The target is a cupin domain-containing protein from Bacillaceae.

Target sequence: MTIKKAEESQTFNDARFTKNILFKEEGTTAFILNFLPGQTLPPHPHPGAHVYLFVMEGSGICTIDNEKHDISAKDVIHCEDKQILSVENNGHAPLSIYVVLAKKS

Starting nanobody sequence: QVQLQESGGGLVQAGGSLRLSCAASGSIPSDDPMGWYRQAPGKQREFVAISFGTKTIYAGSVKGRFTISRDNAKNTVYLQMNSLEPEDTAVYYCNVMKDDVFYWGQGTQVTVSA

The two are predicted to dock like this:
């Protein structure tokens, strides 16, 4: 059993979003993405893995296959491996998202 | 660590064509995404095209005019840009996503004159 305090992994960089890995196991990786206002996660797929996102704090726009969705704290999102995912913090406050990548069997 | 070298940028008149190339250091598995992004002055870097496995994805503004292709034996990705418009003027960046890390080239300038 390992317990980590998520706030310690909510670190930010003025130049680009941050990715802080919490757990890395065979077949799964869990991490926190952190965005200052105006920062983005570029559109990209996750080949061979399901992507599960939980918005911890803040709000923004999540785009999956060119469809834009407003997201905010407590939203839970699933992205298929072949879908193109991007995230933008279009607000005025920090955005943090907990993410799990789960390899497909 | 991946090093990326873009080439093929330049000055071209509207309606013209350019072909960009980007060579990666070392082997890039075909399922690892390689792609192109661009940044115009005063704007955020935007997605242009990406290739992974047998799939290609284009930004709506370039679909039908630009074609991404990939030579996995040479670890090289190409962007054929046809019917260029002044709005396509930007620095074009090559990208590889490997092990959930984004690697970027230095960029190549494309300038489309009216």
């Amino acid at each position: 059993m390992t317990i980590k305090k998520a706030e310690e992994s909510q670190t930010f960089n003025d130049a680009r979003f941050t990715k802080n890995i919490l757990f890395k196991e065979e077949g799964t990786t869990a991490f926190i993405l952190n965005f200052l206002p105006g920062q983005t996660l570029p559109p990209h797929p996750h080949p061979g893995a399901h992507v599960y996102l939980f918005v911890m704090e803040g709000s923004g726009i999540c785009t999956i296959d060119n469809e834009k969705h407003d997201i905010s704290a407590k939203d839970v999102i699933h992205c298929e491996d072949k879908q193109i995912l991007s995230v933008e913090n279009n607000g005025h406050a920090p955005l943090s998202i907990y993410v799990v990548l789960a390899k497909k069997s | 660590q991946v090093q990326l070298q873009e080439s093929g940028g330049g000055l071209v008149q509207a309606g013209g064509s350019l072909r960009l190339s980007c060579a990666a250091s070392g082997s890039i598995p075909s399922d690892d995404p390689m792609g192109w992004y661009r940044q115009a002055p005063g704007k955020q870097r935007e997605f242009v095209a990406i290739s992974f496995g047998t799939k290609t994805i284009y930004a709506g503004s370039v679909k039908g005019r630009f074609t991404i292709s990939r030579d996995n034996a040479k670890n090289t990705v190409y962007l054929q840009m046809n019917s260029l418009e002044p709005e396509d003027t930007a620095v074009y960046y090559c990208n590889v996503m490997k092990d959930d890390v984004f690697y970027w080239g230095q960029g190549t300038q494309v300038t489309v004159s009216a």

All structures and binding changes here come from a model's predictions for each variant, not from measurement.

## Mutant 1: CDR3

The binder, numbered sequentially along its chain, first receives p.Met97Ile + p.Asp100Glu. The starting design is the template, meaning the best so far, and it has no reliable placement on the target from which to read contacts.

The predicted outcome is essentially no change in affinity. The mutant cannot be placed either, so these conservative replacements reveal little and are not kept.

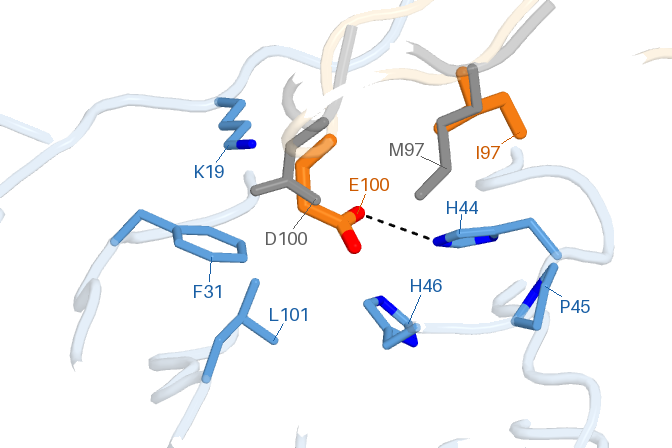
The binder's p.Met97Ile + p.Asp100Glu, with old side chains in gray, new ones in orange and target residues, including His44, Pro45 and His46, in blue. These views use one predicted model apiece and draw its polar contacts as dashes; the discussion ignores those that don't recur across predictions.

## Mutant 2: all three CDRs

The replacements are p.Pro33Leu + p.Phe52His + p.Asp100Glu + p.Phe102Leu, at positions with no established contacts.

Compared with the template, this binder shows a predicted loss of affinity. Its placement remains uncertain, so contacts cannot explain the decline, and the template stays.

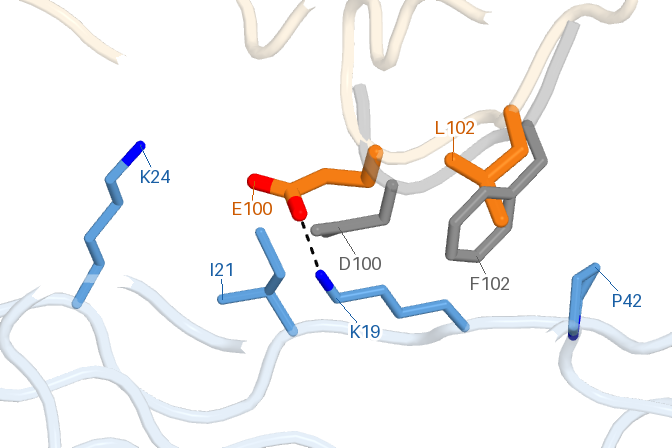
The p.Asp100Glu + p.Phe102Leu sites with target Lys19, Ile21, Lys24 and Pro42, the old binder overlaid on the new pose.

## Mutant 3: all three CDRs again

Next comes p.Asp31Glu + p.Pro33Lys + p.Phe52Gln + p.Phe102Tyr, again with no known partners for the old residues.

This binder underperforms the template in modelled binding and is dropped. It also lacks a dependable pose. Like mutant 2, it replaces binder Pro33, Phe52 and Phe102, but none can be singled out.

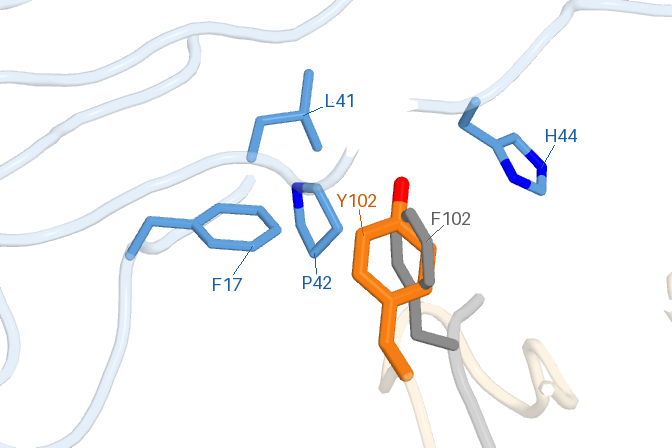
The p.Phe102Tyr site with target Phe17, Leu41, Pro42 and His44.

## Mutant 4: position 53

In CDR2, p.Gly53Leu puts a hydrophobic side chain where there was none, at a site with no assignable contacts.

With this replacement, predicted binding appears greatly enhanced. The binder now takes a confident pose, with Leu53 resting against target Lys82. Leucine plausibly covers the hydrocarbon stretch of that lysine, and losing glycine may also steady the loop. This mutant becomes the template.

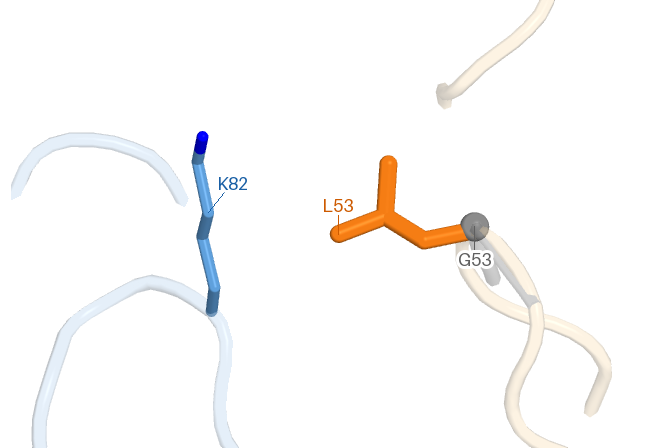
The p.Gly53Leu site with target Lys82, the old binder overlaid on the new pose.

## Mutant 5: positions 33 and 50

This mutant carries p.Pro33Met + p.Ile50Val. In CDR1, Pro33 lies against target Pro45 and Pro47, while Ile50 in CDR2 grazes target Pro43, His44, Pro45 and Ile84.

With both built in, the target is expected to find the binder a looser partner. Met33 shifts to target Pro43, His44 and Pro45, and Val50 brushes only Pro43. Binder Phe47 and Ile57 also lose their packing on target Pro42 and Pro43, respectively. The longer methionine may displace the binder, or valine may leave a gap. Neither is kept.

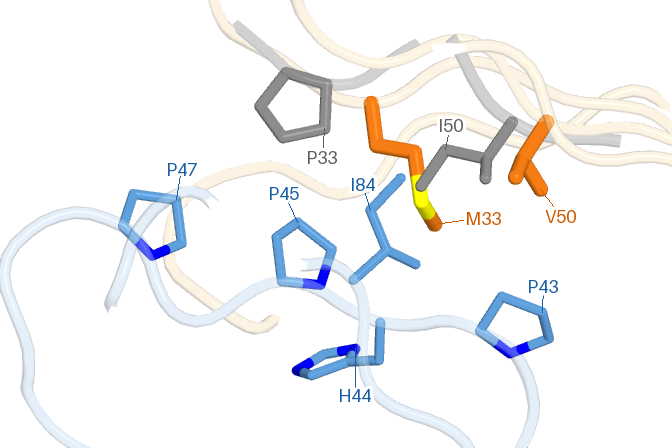
The p.Pro33Met + p.Ile50Val sites with target Pro43, His44, Pro45, Pro47 and Ile84.

## Mutant 6: positions 29, 57, 97 and 102

The replacements are p.Pro29Thr + p.Ile57Gln + p.Met97Arg + p.Phe102Gln. Pro29 in CDR1 has no steady partner, and Ile57 in CDR2 sits against target Pro43, Asp65, Asn66 and Ile84. In CDR3, Met97 meets target Pro47 and Phe102 skims target His44.

The prediction is a gain of affinity, and all four enter the template. Gln57 retains target Pro43 and Asn66, Arg97 lightly touches target His44, Pro45 and His46, and Thr29 and Gln102 make no lasting contact. An amide may suit the polar edge around target Asn66 better than isoleucine does, though its contribution is not isolated.

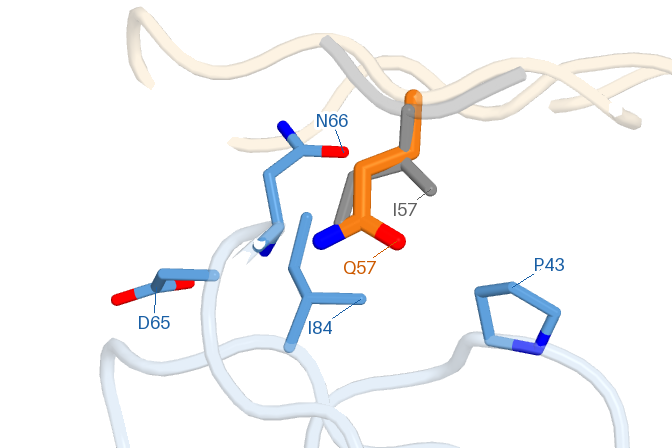
The p.Ile57Gln site with target Pro43, Asp65, Asn66 and Ile84.

## Mutant 7: positions 52 and 97

Here the binder receives p.Phe52Ile + p.Arg97Gln. Phe52 in CDR2 nestles against target Pro45, Pro47, Lys82 and Ile84, whereas Arg97 only skims target His44 to His46.

Relative to the template, the mutant shows a large computed loss of affinity and is discarded. No reliable pose remains. Losing the ring is a likely cause, since aromatic faces pack well on prolines, but the arginine may matter too.

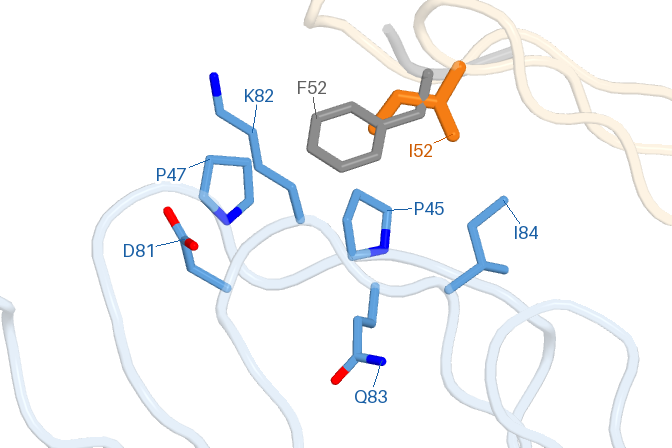
The p.Phe52Ile site with target Pro45, Pro47, Lys82 and Ile84.

## Mutant 8: CDR1 and CDR2

This set is p.Asp31Asn + p.Ile50Phe + p.Phe52Leu + p.Leu53Val. Binder Asp31 grazes target Pro47, and Ile50 grazes target Pro43 to Pro45 and Ile84. Phe52 spans the target's Pro45 and Lys82 loops, with Leu53 also on Lys82.

The resulting binder falls far short of the template in predicted binding and cannot be placed confidently. The CDR2 residues all stay hydrophobic, which suggests that shape matters as well as greasiness. The template stands.

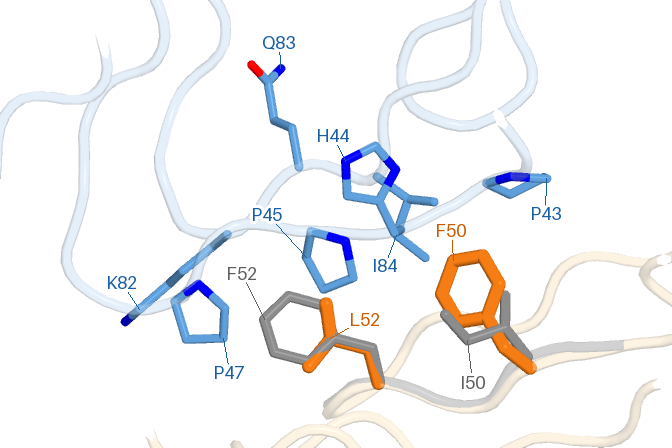
The p.Ile50Phe + p.Phe52Leu sites with target Pro43, Pro45, Pro47 and Ile84, the mutant overlaid on the template's pose.

## Mutant 9: CDR2 and CDR3

The mutant carries p.Phe52His + p.Thr54Asp + p.Gln57Ile + p.Arg97Gln. Binder Phe52 bridges the same target loops, Thr54 has no steady partner, Gln57 meets target Pro43 and Asn66, and Arg97 skims target His44 to His46.

With these replacements, modelled binding appears sharply diminished, and none is retained. The pose becomes uncertain. Histidine may be too small and polar to stand in for phenylalanine, although this mutant also shares p.Arg97Gln with mutant 7.

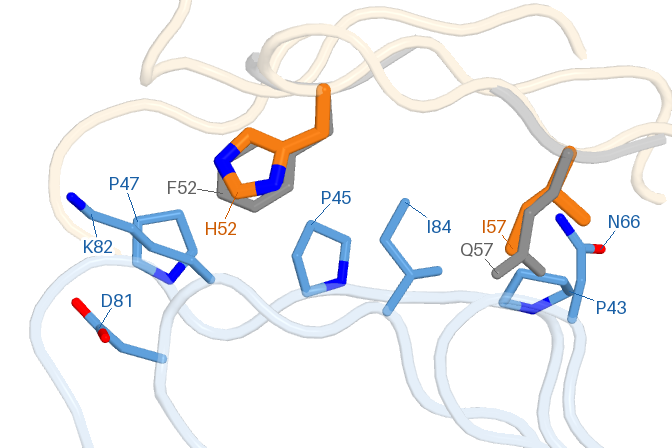
The p.Phe52His + p.Gln57Ile sites with target Pro43, Pro45, Pro47, Asn66 and Lys82.

## Mutant 10: position 97

On its own, p.Arg97Trp exchanges the CDR3 arginine that brushes target His44, Pro45 and His46 for a large aromatic.

Given this replacement, the target is predicted to find the binder a looser partner, so arginine stays. Trp97 packs against target His44, and binder Ile50 gains packing on target Pro45, so the contacts do not explain the loss. Arginine's charge or flexibility may be worth more here than bulk.

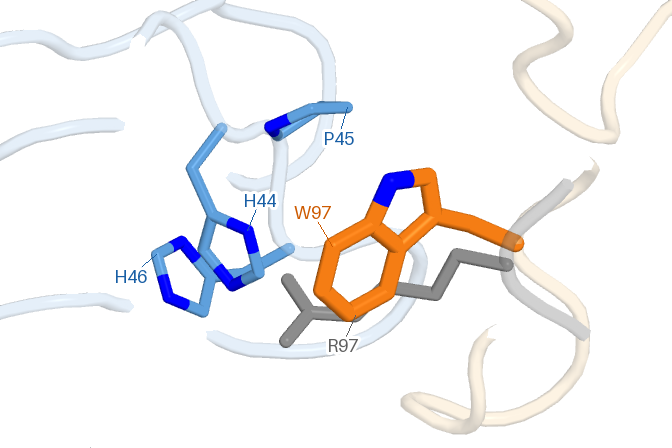
The p.Arg97Trp site with target His44, Pro45 and His46.

## Mutant 11: positions 33, 52, 53 and 97

The replacements are p.Pro33Met + p.Phe52Val + p.Leu53Tyr + p.Arg97Met. Binder Pro33 and Phe52 share target Pro45 and Pro47, and Phe52 also reaches Lys82 and Ile84. Leu53 lies on target Lys82, and Arg97 grazes target His44 to His46.

The computed outcome is a loss of affinity, leaving the template unchanged. Met33 moves to target His44, Val52 keeps only target Pro45 and Ile84, Tyr53 covers target Pro45 and Lys82, and Met97 meets Pro45 too. None of them holds target Pro47, and binder Phe47 loses target Pro42. Poorer coverage of both ends of this proline-rich loop may be the cost.

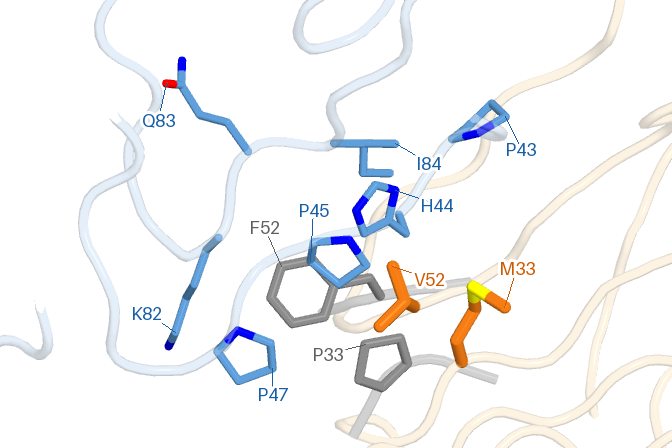
The p.Pro33Met + p.Phe52Val sites with target His44, Pro45, Pro47 and Ile84.

## Mutant 12: positions 33, 50, 55 and 97

Next is p.Pro33Tyr + p.Ile50Arg + p.Lys55Gln + p.Arg97Ile. Binder Pro33 rests on the target's proline-rich loop, which Ile50 and Arg97 touch lightly. Lys55 in CDR2 forms a salt bridge with target Asp65 and a hydrogen bond to the backbone of target Lys82.

Against the template, this binder shows a large predicted loss of affinity and is set aside. It has no trustworthy pose. Glutamine cannot preserve the salt bridge, and tyrosine and arginine may crowd the loop, but these effects cannot be separated.

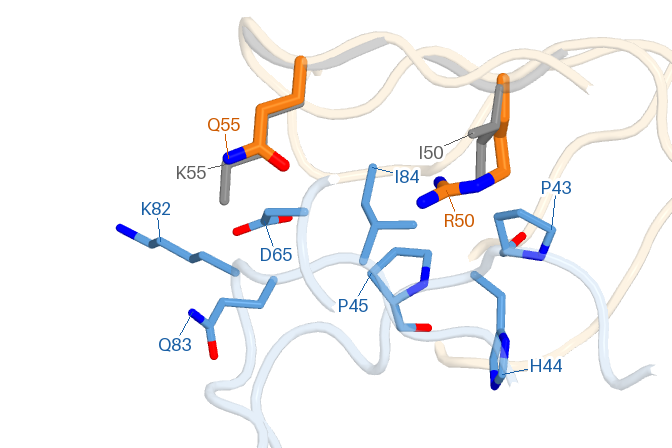
The p.Ile50Arg + p.Lys55Gln sites with target Pro43, Asp65 and Lys82, the mutant overlaid on the template's pose.

## Mutant 13: position 57

The single replacement p.Gln57Phe alters the CDR2 residue lying against target Pro43 and Asn66.

This binder trails the template by a wide margin in modelled binding, so glutamine stays. Phe57 keeps target Pro43 but trades Asn66 for Asp65 and Ile84. A nonpolar ring beside Asp65 may deprive that carboxylate of water or disturb its pairing with binder Lys55. This fits mutant 6, where the departing isoleucine also touched Asp65.

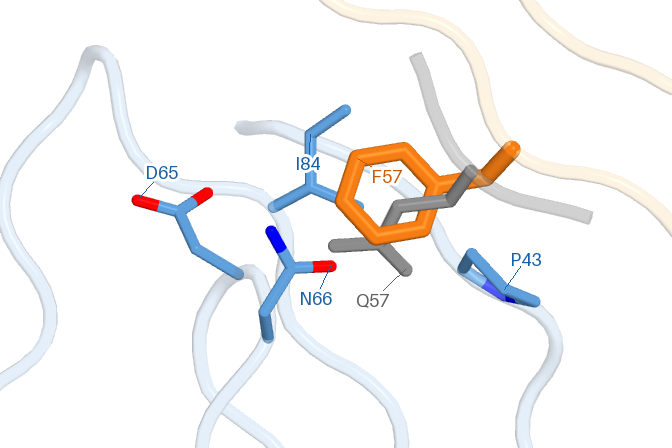
The p.Gln57Phe site with target Pro43, Asp65, Asn66 and Ile84.

## Mutant 14: positions 53, 56, 57 and 97

This mutant carries p.Leu53Gly + p.Thr56Asp + p.Gln57Glu + p.Arg97Ser. In CDR2, Leu53 covers target Lys82, Thr56 makes a backbone hydrogen bond to target Asn66, and Gln57 meets target Pro43 and Asn66. Arg97 skims target His44 to His46.

In their presence, predicted binding appears diminished, and the template is retained. Gly53 loses steady contact, and Asp56 only grazes target Asn66. Glu57 packs against target Pro43, Asn66 and Ile84 but brings negative charge close to Asp65. Repulsion and lost contacts probably outweigh a new hydrogen bond from Ser97 to target His44.

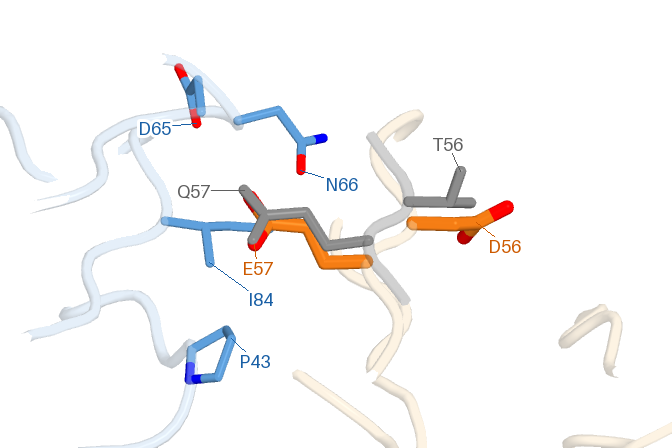
The p.Thr56Asp + p.Gln57Glu sites with target Pro43, Asp65, Asn66 and Ile84.

## Mutant 15: CDR1

The replacements are p.Asp32Asn + p.Pro33Ala. Binder Asp32 has no steady partner, while Pro33 lies against target Pro45 and Pro47.

With this pair built in, the target is expected to find the binder a tighter partner, and both join the template. Asn32 makes no lasting contact, Ala33 keeps target Pro45, and binder Arg97 now packs against target His44. A small, less constrained alanine may let the loops settle, though removing the aspartate's charge could also be responsible.

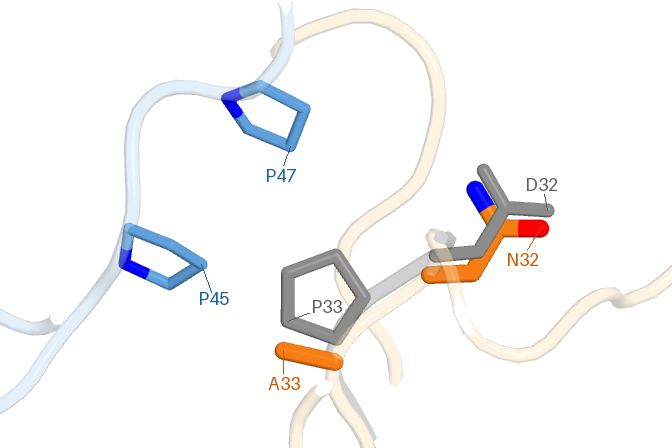
The p.Asp32Asn + p.Pro33Ala sites with target Pro45 and Pro47.

## Mutant 16: positions 50 and 53

In CDR2, p.Ile50Trp + p.Leu53Ile changes Ile50, now seated on target Pro43, and Leu53, the partner of target Lys82.

The predicted outcome is a large loss of affinity, and neither replacement is kept. The binder can no longer be placed reliably. Tryptophan may not fit the space that isoleucine fills, and branching nearer the backbone at position 53 may distort the loop.

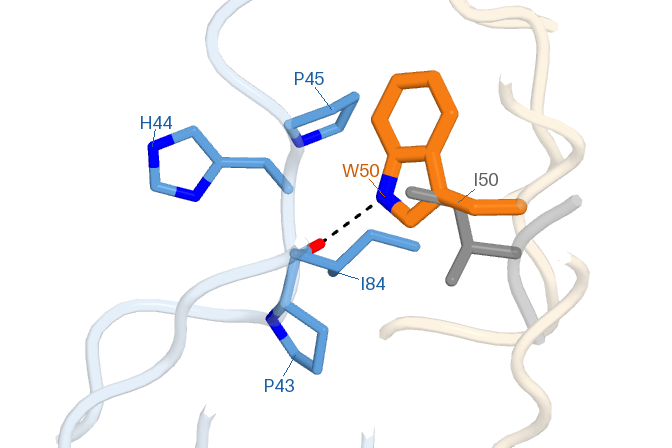
The p.Ile50Trp site with target Pro43, His44, Pro45 and Ile84.

## Mutant 17: positions 50 and 55

Also in CDR2, p.Ile50Val + p.Lys55Asp shortens the side chain on target Pro43 and replaces the lysine linking target Asp65 and the Lys82 backbone.

Compared with the template, the mutant shows a large computed loss of affinity and is dropped. No dependable pose remains. Charge reversal probably turns attraction to Asp65 into repulsion, although Val50, also present in mutant 5, may contribute.

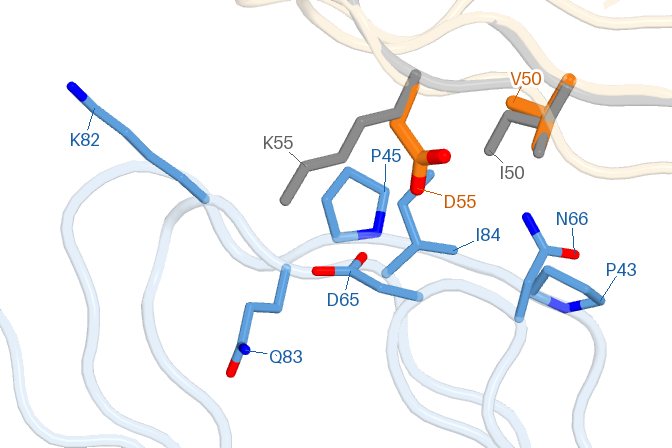
The p.Ile50Val + p.Lys55Asp sites with target Pro43, Asp65 and Lys82, the mutant overlaid on the template's pose.

## The resulting design and what the predictions favor

The best design overall is mutant 15: QVQLQESGGGLVQAGGSLRLSCAASGSITSDNAMGWYRQAPGKQREFVAISFLTKTQYAGSVKGRFTISRDNAKNTVYLQMNSLEPEDTAVYYCNVRKDDVQYWGQGTQVTVSA

It carries p.Pro29Thr + p.Asp32Asn + p.Pro33Ala + p.Gly53Leu + p.Ile57Gln + p.Met97Arg + p.Phe102Gln. Its modelled interface is confident, and its predicted binding is far better than the starting design's.

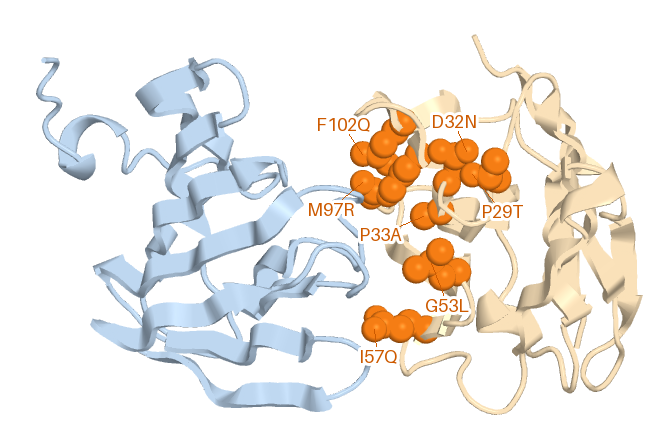
The whole final complex, with the target in pale blue, the binder in pale orange and side chains that differ from the start as orange spheres.

The predictions favor a binder whose CDR2 engages the target loops at Pro42 to Pro47, Asp65 to Asn66 and Asp81 to Ile84. Binder Leu53, on target Lys82, is the only gain traced to a single replacement. Beside it, the favored residues are an aromatic Phe52 across target Pro45, Pro47, Lys82 and Ile84, and a medium-sized Ile50 on target Pro43. The polar edge suits a positive Lys55 against target Asp65, with Thr56 and a neutral Gln57 at target Asn66. Support for binder positions 50, 52, 55 and 56 comes only from contacts and combined replacements.

Outside CDR2, the predictions favor a small residue at binder position 33 against target Pro45, and Arg97 beside target His44. The framework contributes too, though it is never varied: Tyr37 and Phe47 lie on target Pro42, Phe47 also meets target Pro43, and Gln44 hydrogen-bonds to the backbone of target Ala15.

The clearest things to avoid are phenylalanine at binder position 57 and tryptophan at 97, each of which lowers predicted binding on its own despite packing against the target. Combined replacements also argue against acidic residues at 55 to 57, long or bulky ones at 33, resizing Ile50 and giving up Phe52.